# Fitting a nanobody to the helical face of Alba

A helical surface that mixes greasy side chains with hydroxyls and charges poses a chemical problem: a binder must cover the hydrocarbon without stranding polar groups away from water. Our example is the DNA/RNA-binding protein Alba from a Candidatus Bathyarchaeota archaeon.

Target sequence: MGSQLDTIKVGKKEVWAYVTACITSFNSGCKELTIRARGDAISKAVDVVNSLERSFLKKIDIKDIKISSDELEDGDKKIWKSAIEIRIAIS

Starting nanobody, numbered sequentially along the chain: EVQLQASGGGLVQAGGSLRLSCAASRSLSGFPRFGWYRQAPGKQRELVASIFPGGITEYPDSVKGRFAISRDNAENTVYLQMNSLKPEDTAVYYCNTYHYPNGDFWGQGTQVTVSS

This is the structural model for those sequences.
């Protein structure tokens, strides 16, 4: 089980910023990372994993993919956002 | 779409150096990551250098300390400096950029031959 340092939350930055963050974490000794995203960022999270797999010198192993719905507040209303967690490791 | 052209290969003695160039048909600014790959006869293509945003570079152990990738946005060119060359470095070298979702863009290869 990892700490929050093992989790990369994909937001508004471009794909390669997150790829670089993954590489930096792996090069610092991390063996496993969780890539998390909500809503529109879900496609970008998949792009990050695919880009990393194609460009990093070590083989990327996708260990687990979980999908969920997060309940959030939008003003005085509750809304739901789709979420993904992709757990990856280097071999 | 970008067209890549690798050049600078040739015949060199073991211990020697070569600098490969990968000229792009347009600005590099749309392509944050570049890589150099090589393929020896009868072998699978292998990555030998990558350059990522912020100047982060990666090399496999077989070439680390001997090869250096760089990019020059003003010249629209990516370089591979190869030092302390060994016969096992003999291969066709290719440059590549990957731009999701548009796919891979590959240059024509350049032959490097290292004689013992």
């Amino acid at each position: 089980m990892g700490s929050q340092l093992d989790t990369i939350k994909v937001g508004k930055k471009e794909v390669w910023a997150y790829v670089t963050a993954c590489i930096t974490s792996f090069n610092s000794g991390c063996k496993e990372l969780t890539i998390r995203a909500r809503g529109d960022a879900i496609s970008k999270a998949v792009d990050v994993v695919n880009s990393l797999e194609r460009s990093f010198l070590k083989k990327i192993d996708i260990k687990d993919i979980k999908i969920s719905s997060d309940e959030l507040e939008d003003g005085d209303k509750k809304i739901w956002k789709s979420a993904i967690e992709i757990r990856i490791a280097i071999s | 779409e970008v067209q890549l052209q690798a050049s600078g290969g040739g015949l060199v003695q073991a211990g020697g150096s070569l600098r490969l160039s990968c000229a792009a048909s347009r600005s590099l600014s749309g392509f944050p990551r570049f890589g150099w790959y090589r393929q020896a006869p009868g072998k699978q293509r292998e990555l030998v250098a990558s350059i990522f945003p912020g100047g982060i570079t990666e090399y496999p152990d077989s070439v680390k300390g001997r090869f250096a990738i760089s990019r020059d946005n003003a010249e629209n060119t990516v370089y591979l400096q190869m030092n302390s060359l060994k016969p096992e470095d003999t291969a066709v070298y290719y440059c590549n950029t990957y731009h999701y979702p548009n796919g891979d863009f590959w240059g024509q290869g350049t032959q490097v031959t290292v004689s013992s």

All structures and binding outcomes here come from computational prediction, not measurement. Each step edits the current lead, the best design so far, within its binding loops, CDR1 to CDR3.

## CDR2 and CDR3 against the helices

Step 1 is Ile56Gly/Tyr100Leu. Binder Ile56 rests on target Thr20, while Tyr100 hydrogen-bonds to target Asp47. What this variant does to predicted binding is reduce it greatly. No reliable pose emerges, possibly because a nonpolar contact and a hydrogen bond disappear together.

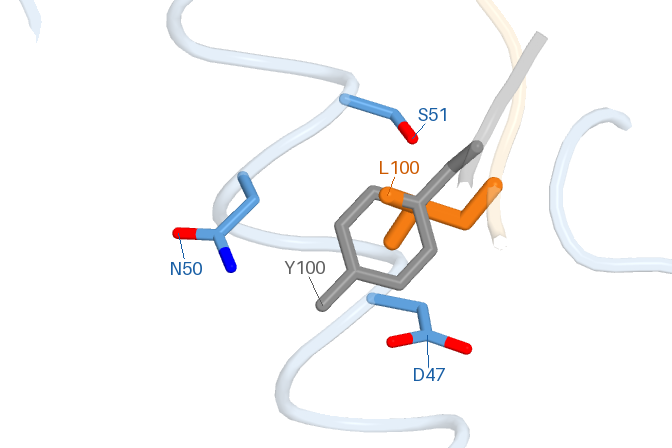
Tyr100Leu near target Asp47, Asn50 and Ser51, with the old side chain gray, the new one orange and target residues blue. Only one of the repeated predictions is pictured each time, with dashes for its possible hydrogen bonds; a bond that most other predictions lack is treated as absent in the text.

Step 2 is Pro53Phe/Glu58Gln. Binder Pro53 touches target Trp16; Glu58 lies against target Ile23 and Leu57 and hydrogen-bonds to Asn27. Applied to this binder, the pair yields a looser predicted complex. Its placement is uncertain, so contacts cannot tell us why.

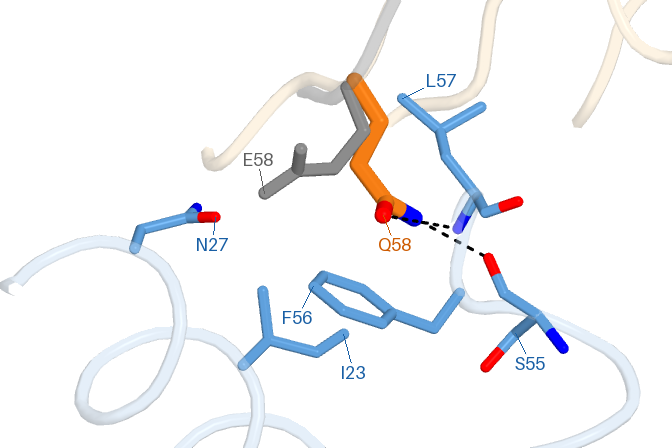
Glu58Gln beside target Ile23, Asn27 and Leu57.

Step 3 is Phe52Pro/Pro53Ala. Both original residues meet target Trp16, and Phe52 also covers target Ile23 and Ser55. Upon these edits, the complex is predicted to form far less readily. There is no dependable pose; losing the aromatic ring plausibly leaves hydrophobic surface uncovered.

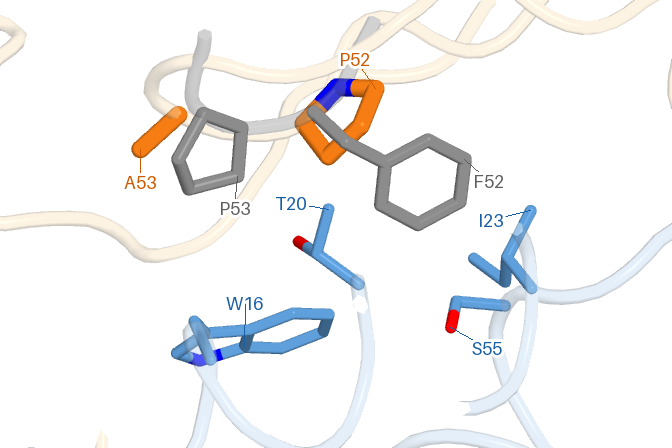
Phe52Pro/Pro53Ala laid onto the earlier pose, with target Trp16, Ile23 and Ser55.

Step 4 is Glu58Tyr/Tyr100Pro, replacing the hydrogen-bond partners of target Asn27 and Asp47. Introduced into this binder, the pair is a large improvement for predicted binding and becomes the current lead. Tyr58 lies against target Phe56, while Pro100 only grazes target Trp16 and Ser51. Target Ser55 loses contact with binder Phe52 but gains hydrogen bonds from binder Arg33 and, through its backbone, from framework Tyr37, which also meets target Leu57. The nanobody probably seats better overall, though neither edit can be credited alone.

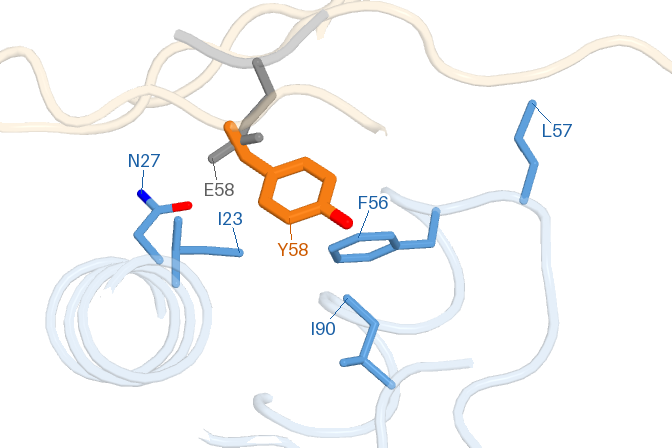
Glu58Tyr among target Asn27, Phe56, Leu57 and Ile90.

Step 5 is Phe52Tyr/Ile56Val. Binder Phe52 now covers target Trp16, Val19, Thr20 and Ile23, sharing Thr20 and Ile23 with binder Ile56. The variant improves predicted binding, and both edits carry forward. The new side chains touch the same residues, so contacts do not explain the gain.

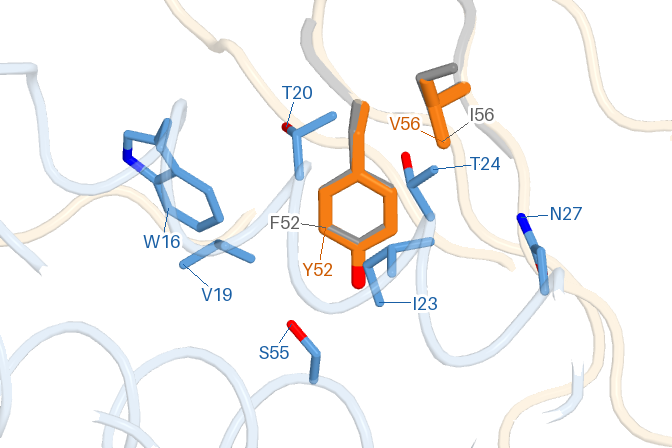
Phe52Tyr/Ile56Val against target Trp16, Val19, Thr20 and Ile23.

## Around target Trp16, Arg54 and Ser55

Step 6 is Arg33Ser/Asp104Glu. Binder Arg33 leans on target Trp16 and hydrogen-bonds to Ser55; Asp104 forms a salt bridge with target Arg54. The edits yield a binder predicted to be about equivalent to the current lead, and are not kept. Ser33 touches only target Trp16, and Glu104 preserves the salt bridge, suggesting that either acid serves.

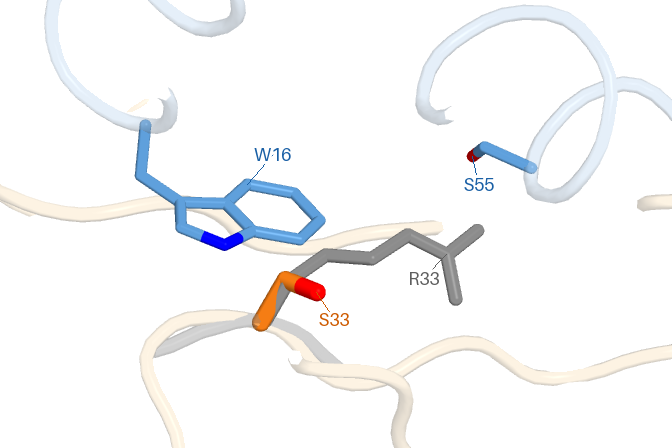
Arg33Ser beside target Trp16 and Ser55.

Step 7 is Pro32Val/Tyr98Asp. Both original residues contact target Trp16, and Tyr98 also reaches target Ser51 and Arg54. Upon these edits, the complex is expected to form about as readily, so the current lead stands. Both replacements merely brush Trp16, and Asp98 brushes Arg54. At target Ser55, binder Arg33 loses its hydrogen bond while Tyr37 adds packing, which may partly compensate.

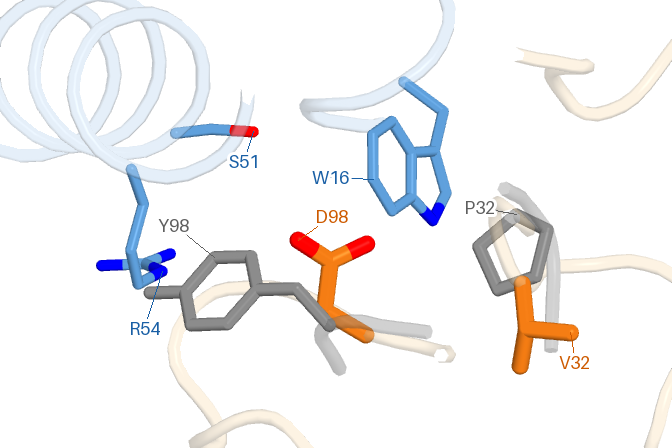
Pro32Val/Tyr98Asp with target Trp16, Ser51 and Arg54.

Step 8 is Pro32Leu/Asp104Gly, changing the proline on target Trp16 and the acid paired with target Arg54. The combination is a setback for predicted binding. Neither replacement holds a lasting contact. Binder Pro53 gains target Trp16, Tyr58 gains target Ile90, and Tyr98 hydrogen-bonds to Arg54, but these apparently fail to repay the lost packing and salt bridge.

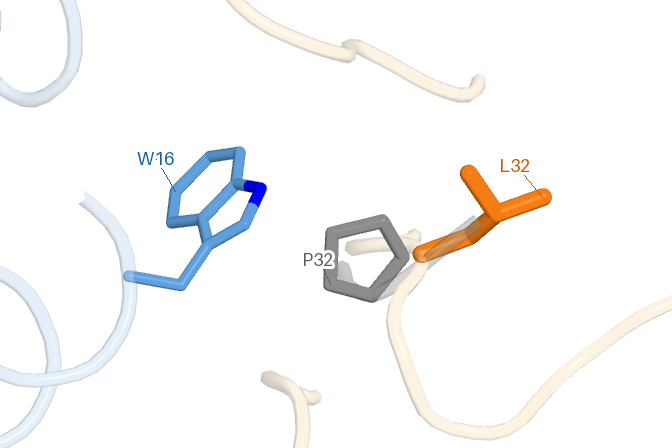
Pro32Leu near target Trp16.

Step 9 is Pro32Trp/Pro100Tyr. Both prolines touch target Trp16, Pro100 only lightly. The predicted effect is a large reduction in binding. Yet Trp32 still meets Trp16, and Tyr100 contacts target Val15 and hydrogen-bonds to Asp47. These contacts do not explain the loss; perhaps the bulky rings are hard to accommodate.

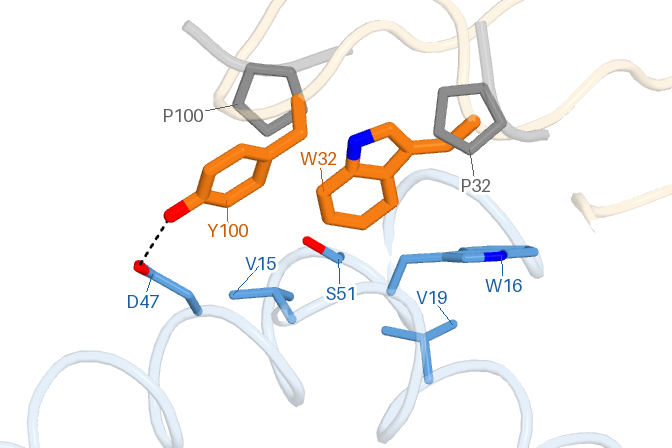
Pro32Trp/Pro100Tyr near target Val15, Trp16 and Asp47.

Step 10 is Arg33His/Val56Tyr/Thr57Gly. Binder Arg33 engages target Trp16 and Ser55, Val56 covers target Thr20 and Ile23, and Thr57 makes a backbone hydrogen bond to target Asn27. Together the edits yield a much looser predicted binder, with no trustworthy pose. Crowding at position 56 or a floppier loop from glycine could contribute.

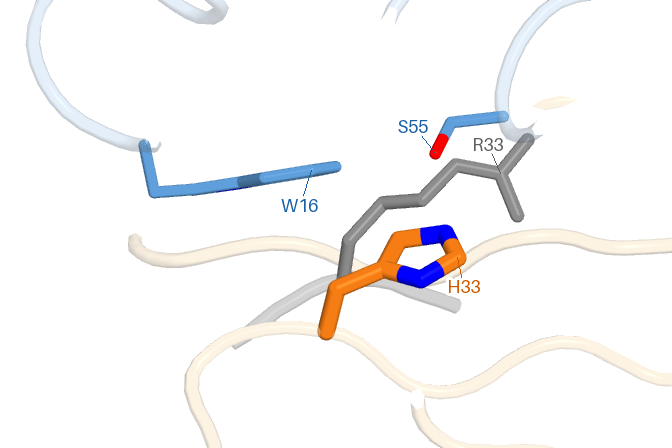
Arg33His beside target Trp16 and Ser55.

Step 11 is Arg33Gln/Phe34Asn/Asp104Glu. Binder Arg33 contacts target Trp16 and Ser55, Asp104 pairs with target Arg54, and Phe34 has no consistent target partner. Upon these edits, the complex is predicted to form more readily, and all three enter the current lead.

Gln33 keeps the Ser55 hydrogen bond, Asn34 remains unengaged, and Glu104 lies against Arg54 without a salt bridge. Target Trp16 exchanges binder Tyr52 and Tyr98 for Pro53. Tyr98 hydrogen-bonds to target Ser51, and Tyr58 reaches target Ile90. The benefit may therefore be indirect, arising as neighboring residues resettle.

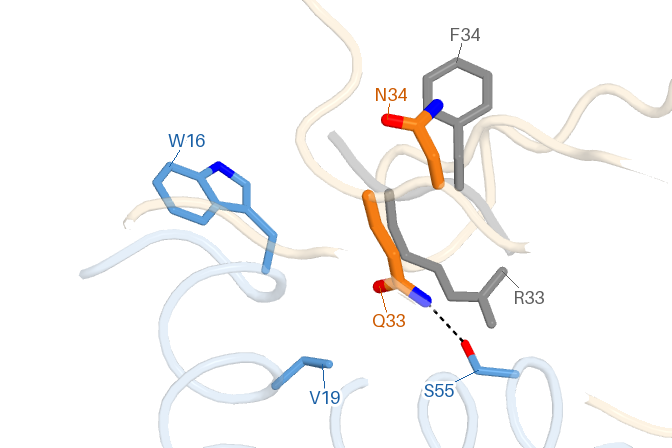
Arg33Gln/Phe34Asn with target Trp16, Val19 and Ser55.

## The CDR2 tyrosines and the loop prolines

Step 12 is Tyr58Gln/Glu104Tyr. Binder Tyr58 rests on target Phe56 and Ile90, and Glu104 on target Arg54. Introduced together, the edits are a major setback for predicted binding. No pose is convincing. Glutamine probably covers the hydrophobic patch poorly, and tyrosine offers the arginine no opposite charge.

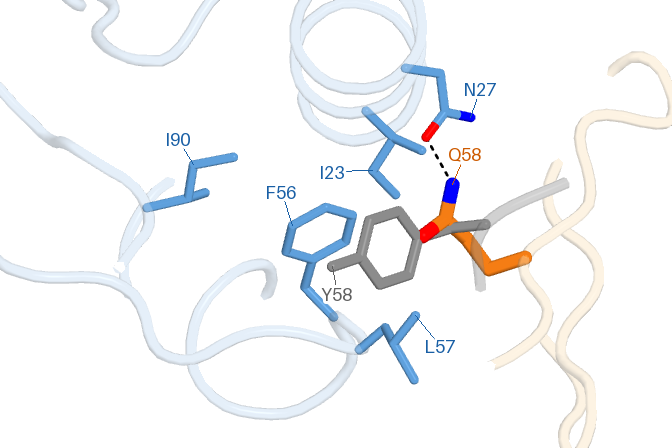
Tyr58Gln facing target Phe56, Leu57 and Ile90.

Step 13 is Pro32Ala/Asn102Leu. Binder Pro32 sits on target Trp16, while Asn102 skims target Arg54. The variant reduces predicted binding. Neither new residue stays in contact. Binder Tyr52 trades target Thr20 for a hydrogen bond to Ser55, Tyr98 leaves target Ser51, and Trp106 gains target Leu57. The disturbance seems to spread beyond the edited positions.

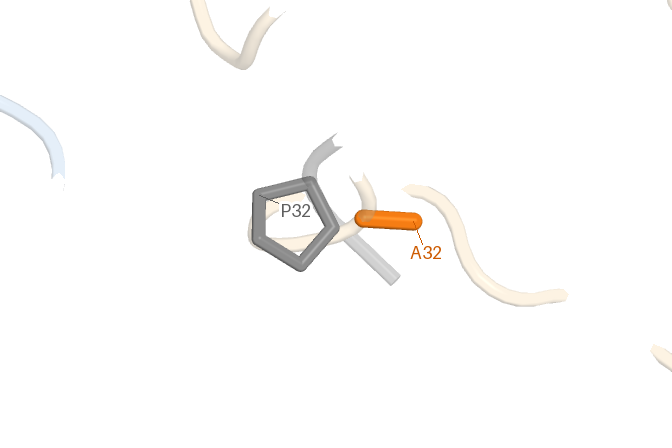
Pro32Ala, with the old binder laid onto the new pose and no target residue close enough to draw.

Step 14 is Tyr52Phe/Pro101Leu. Binder Tyr52 covers target Thr20 and Ile23; Pro101 touches target Val15 and Asp47 and makes a backbone hydrogen bond to Arg54. Applied to the current lead, the pair yields a looser predicted binder. Phe52 meets target Val19 and Ile23, but Leu101 disengages. Binder Gln33 moves from target Ser55 to Trp16 and Ser51, Tyr98 loses its hydrogen bond, and Tyr58 leaves target Ile90. Proline may hold CDR3 in shape, though the missing hydroxyl could also matter.

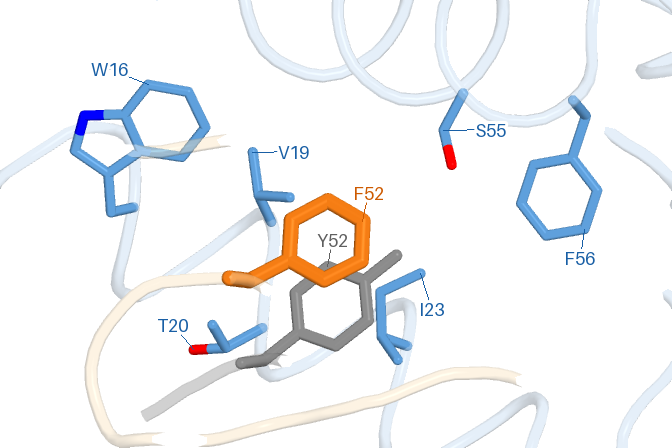
Tyr52Phe against target Val19, Thr20 and Ile23.

Step 15 is Pro32Gly/Tyr52Ile/Val56Ile. The proline touches target Trp16, and the other two share target Thr20 and Ile23. Upon these edits, the complex is expected to form much less readily. The pose shifts: Ile56 keeps its partners, but Ile52 moves to Trp16, which Gly32 scarcely reaches. Binder Gln33 and Tyr37 lose their hydrogen bonds to target Ser55, whose backbone takes binder Ser50 instead, and binder Leu47 replaces Tyr37 on target Leu57. This is presumably a poorer seating.

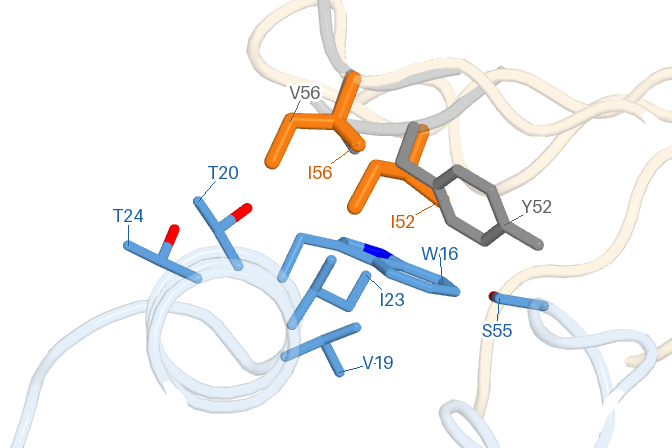
Tyr52Ile/Val56Ile near target Trp16, Thr20 and Ile23, with the old binder laid onto the new pose.

Step 16 is Tyr58Leu/Pro100Met. Binder Tyr58 covers target Phe56 and Ile90, and Pro100 now nestles against target Val15, Trp16 and Ser51. The pair is a large setback for predicted binding, leaving no reliable pose. Both replacements are nonpolar, which suggests that shape matters as well as hydrophobicity.

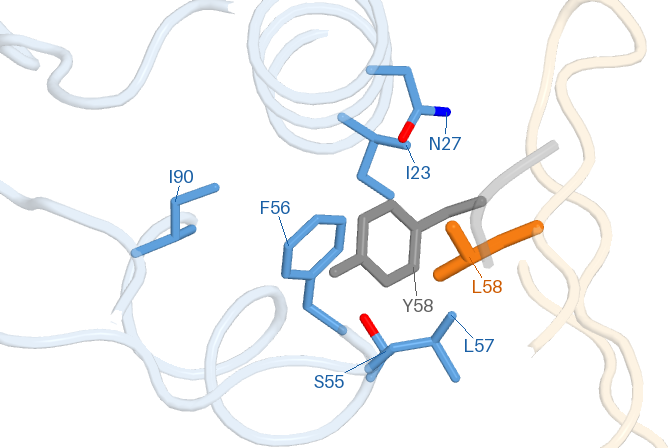
Tyr58Leu beside target Phe56, Leu57 and Ile90.

## The interface as a whole

The best design combines steps 4, 5 and 11 as Arg33Gln/Phe34Asn/Phe52Tyr/Ile56Val/Glu58Tyr/Tyr100Pro/Asp104Glu. It is predicted to bind far better than the start, through a confidently modelled interface.

Final sequence: EVQLQASGGGLVQAGGSLRLSCAASRSLSGFPQNGWYRQAPGKQRELVASIYPGGVTYYPDSVKGRFAISRDNAENTVYLQMNSLKPEDTAVYYCNTYHPPNGEFWGQGTQVTVSS

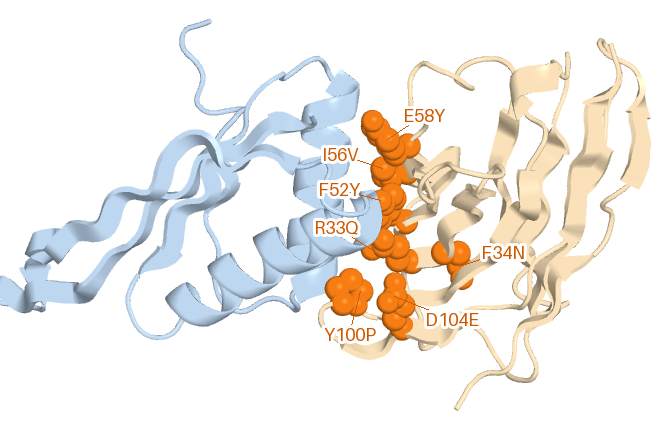
The final complex, target pale blue and binder pale orange, with side chains that differ from the start as orange spheres.

Because edits always came in groups, preferences at single positions are inferences. In CDR2, the predictions favor Tyr58 over target Phe56 and Ile90, with Tyr52 and compact Val56 over target Thr20 and Ile23. They favor binder prolines at 32, 53, 100 and 101 around target Val15 and Trp16. Among polar contacts, they favor hydrogen-bond donors at binder 33 and 37 for target Ser55, and an acid at 104 beside target Arg54. Binder Tyr98 serves target Ser51 but appears more replaceable.

The predictions disfavor combinations that remove the aromatic ring at binder 52 or 58, enlarge Pro100 or Pro101, discard the acid at 104, or put glycine at contacting loop positions.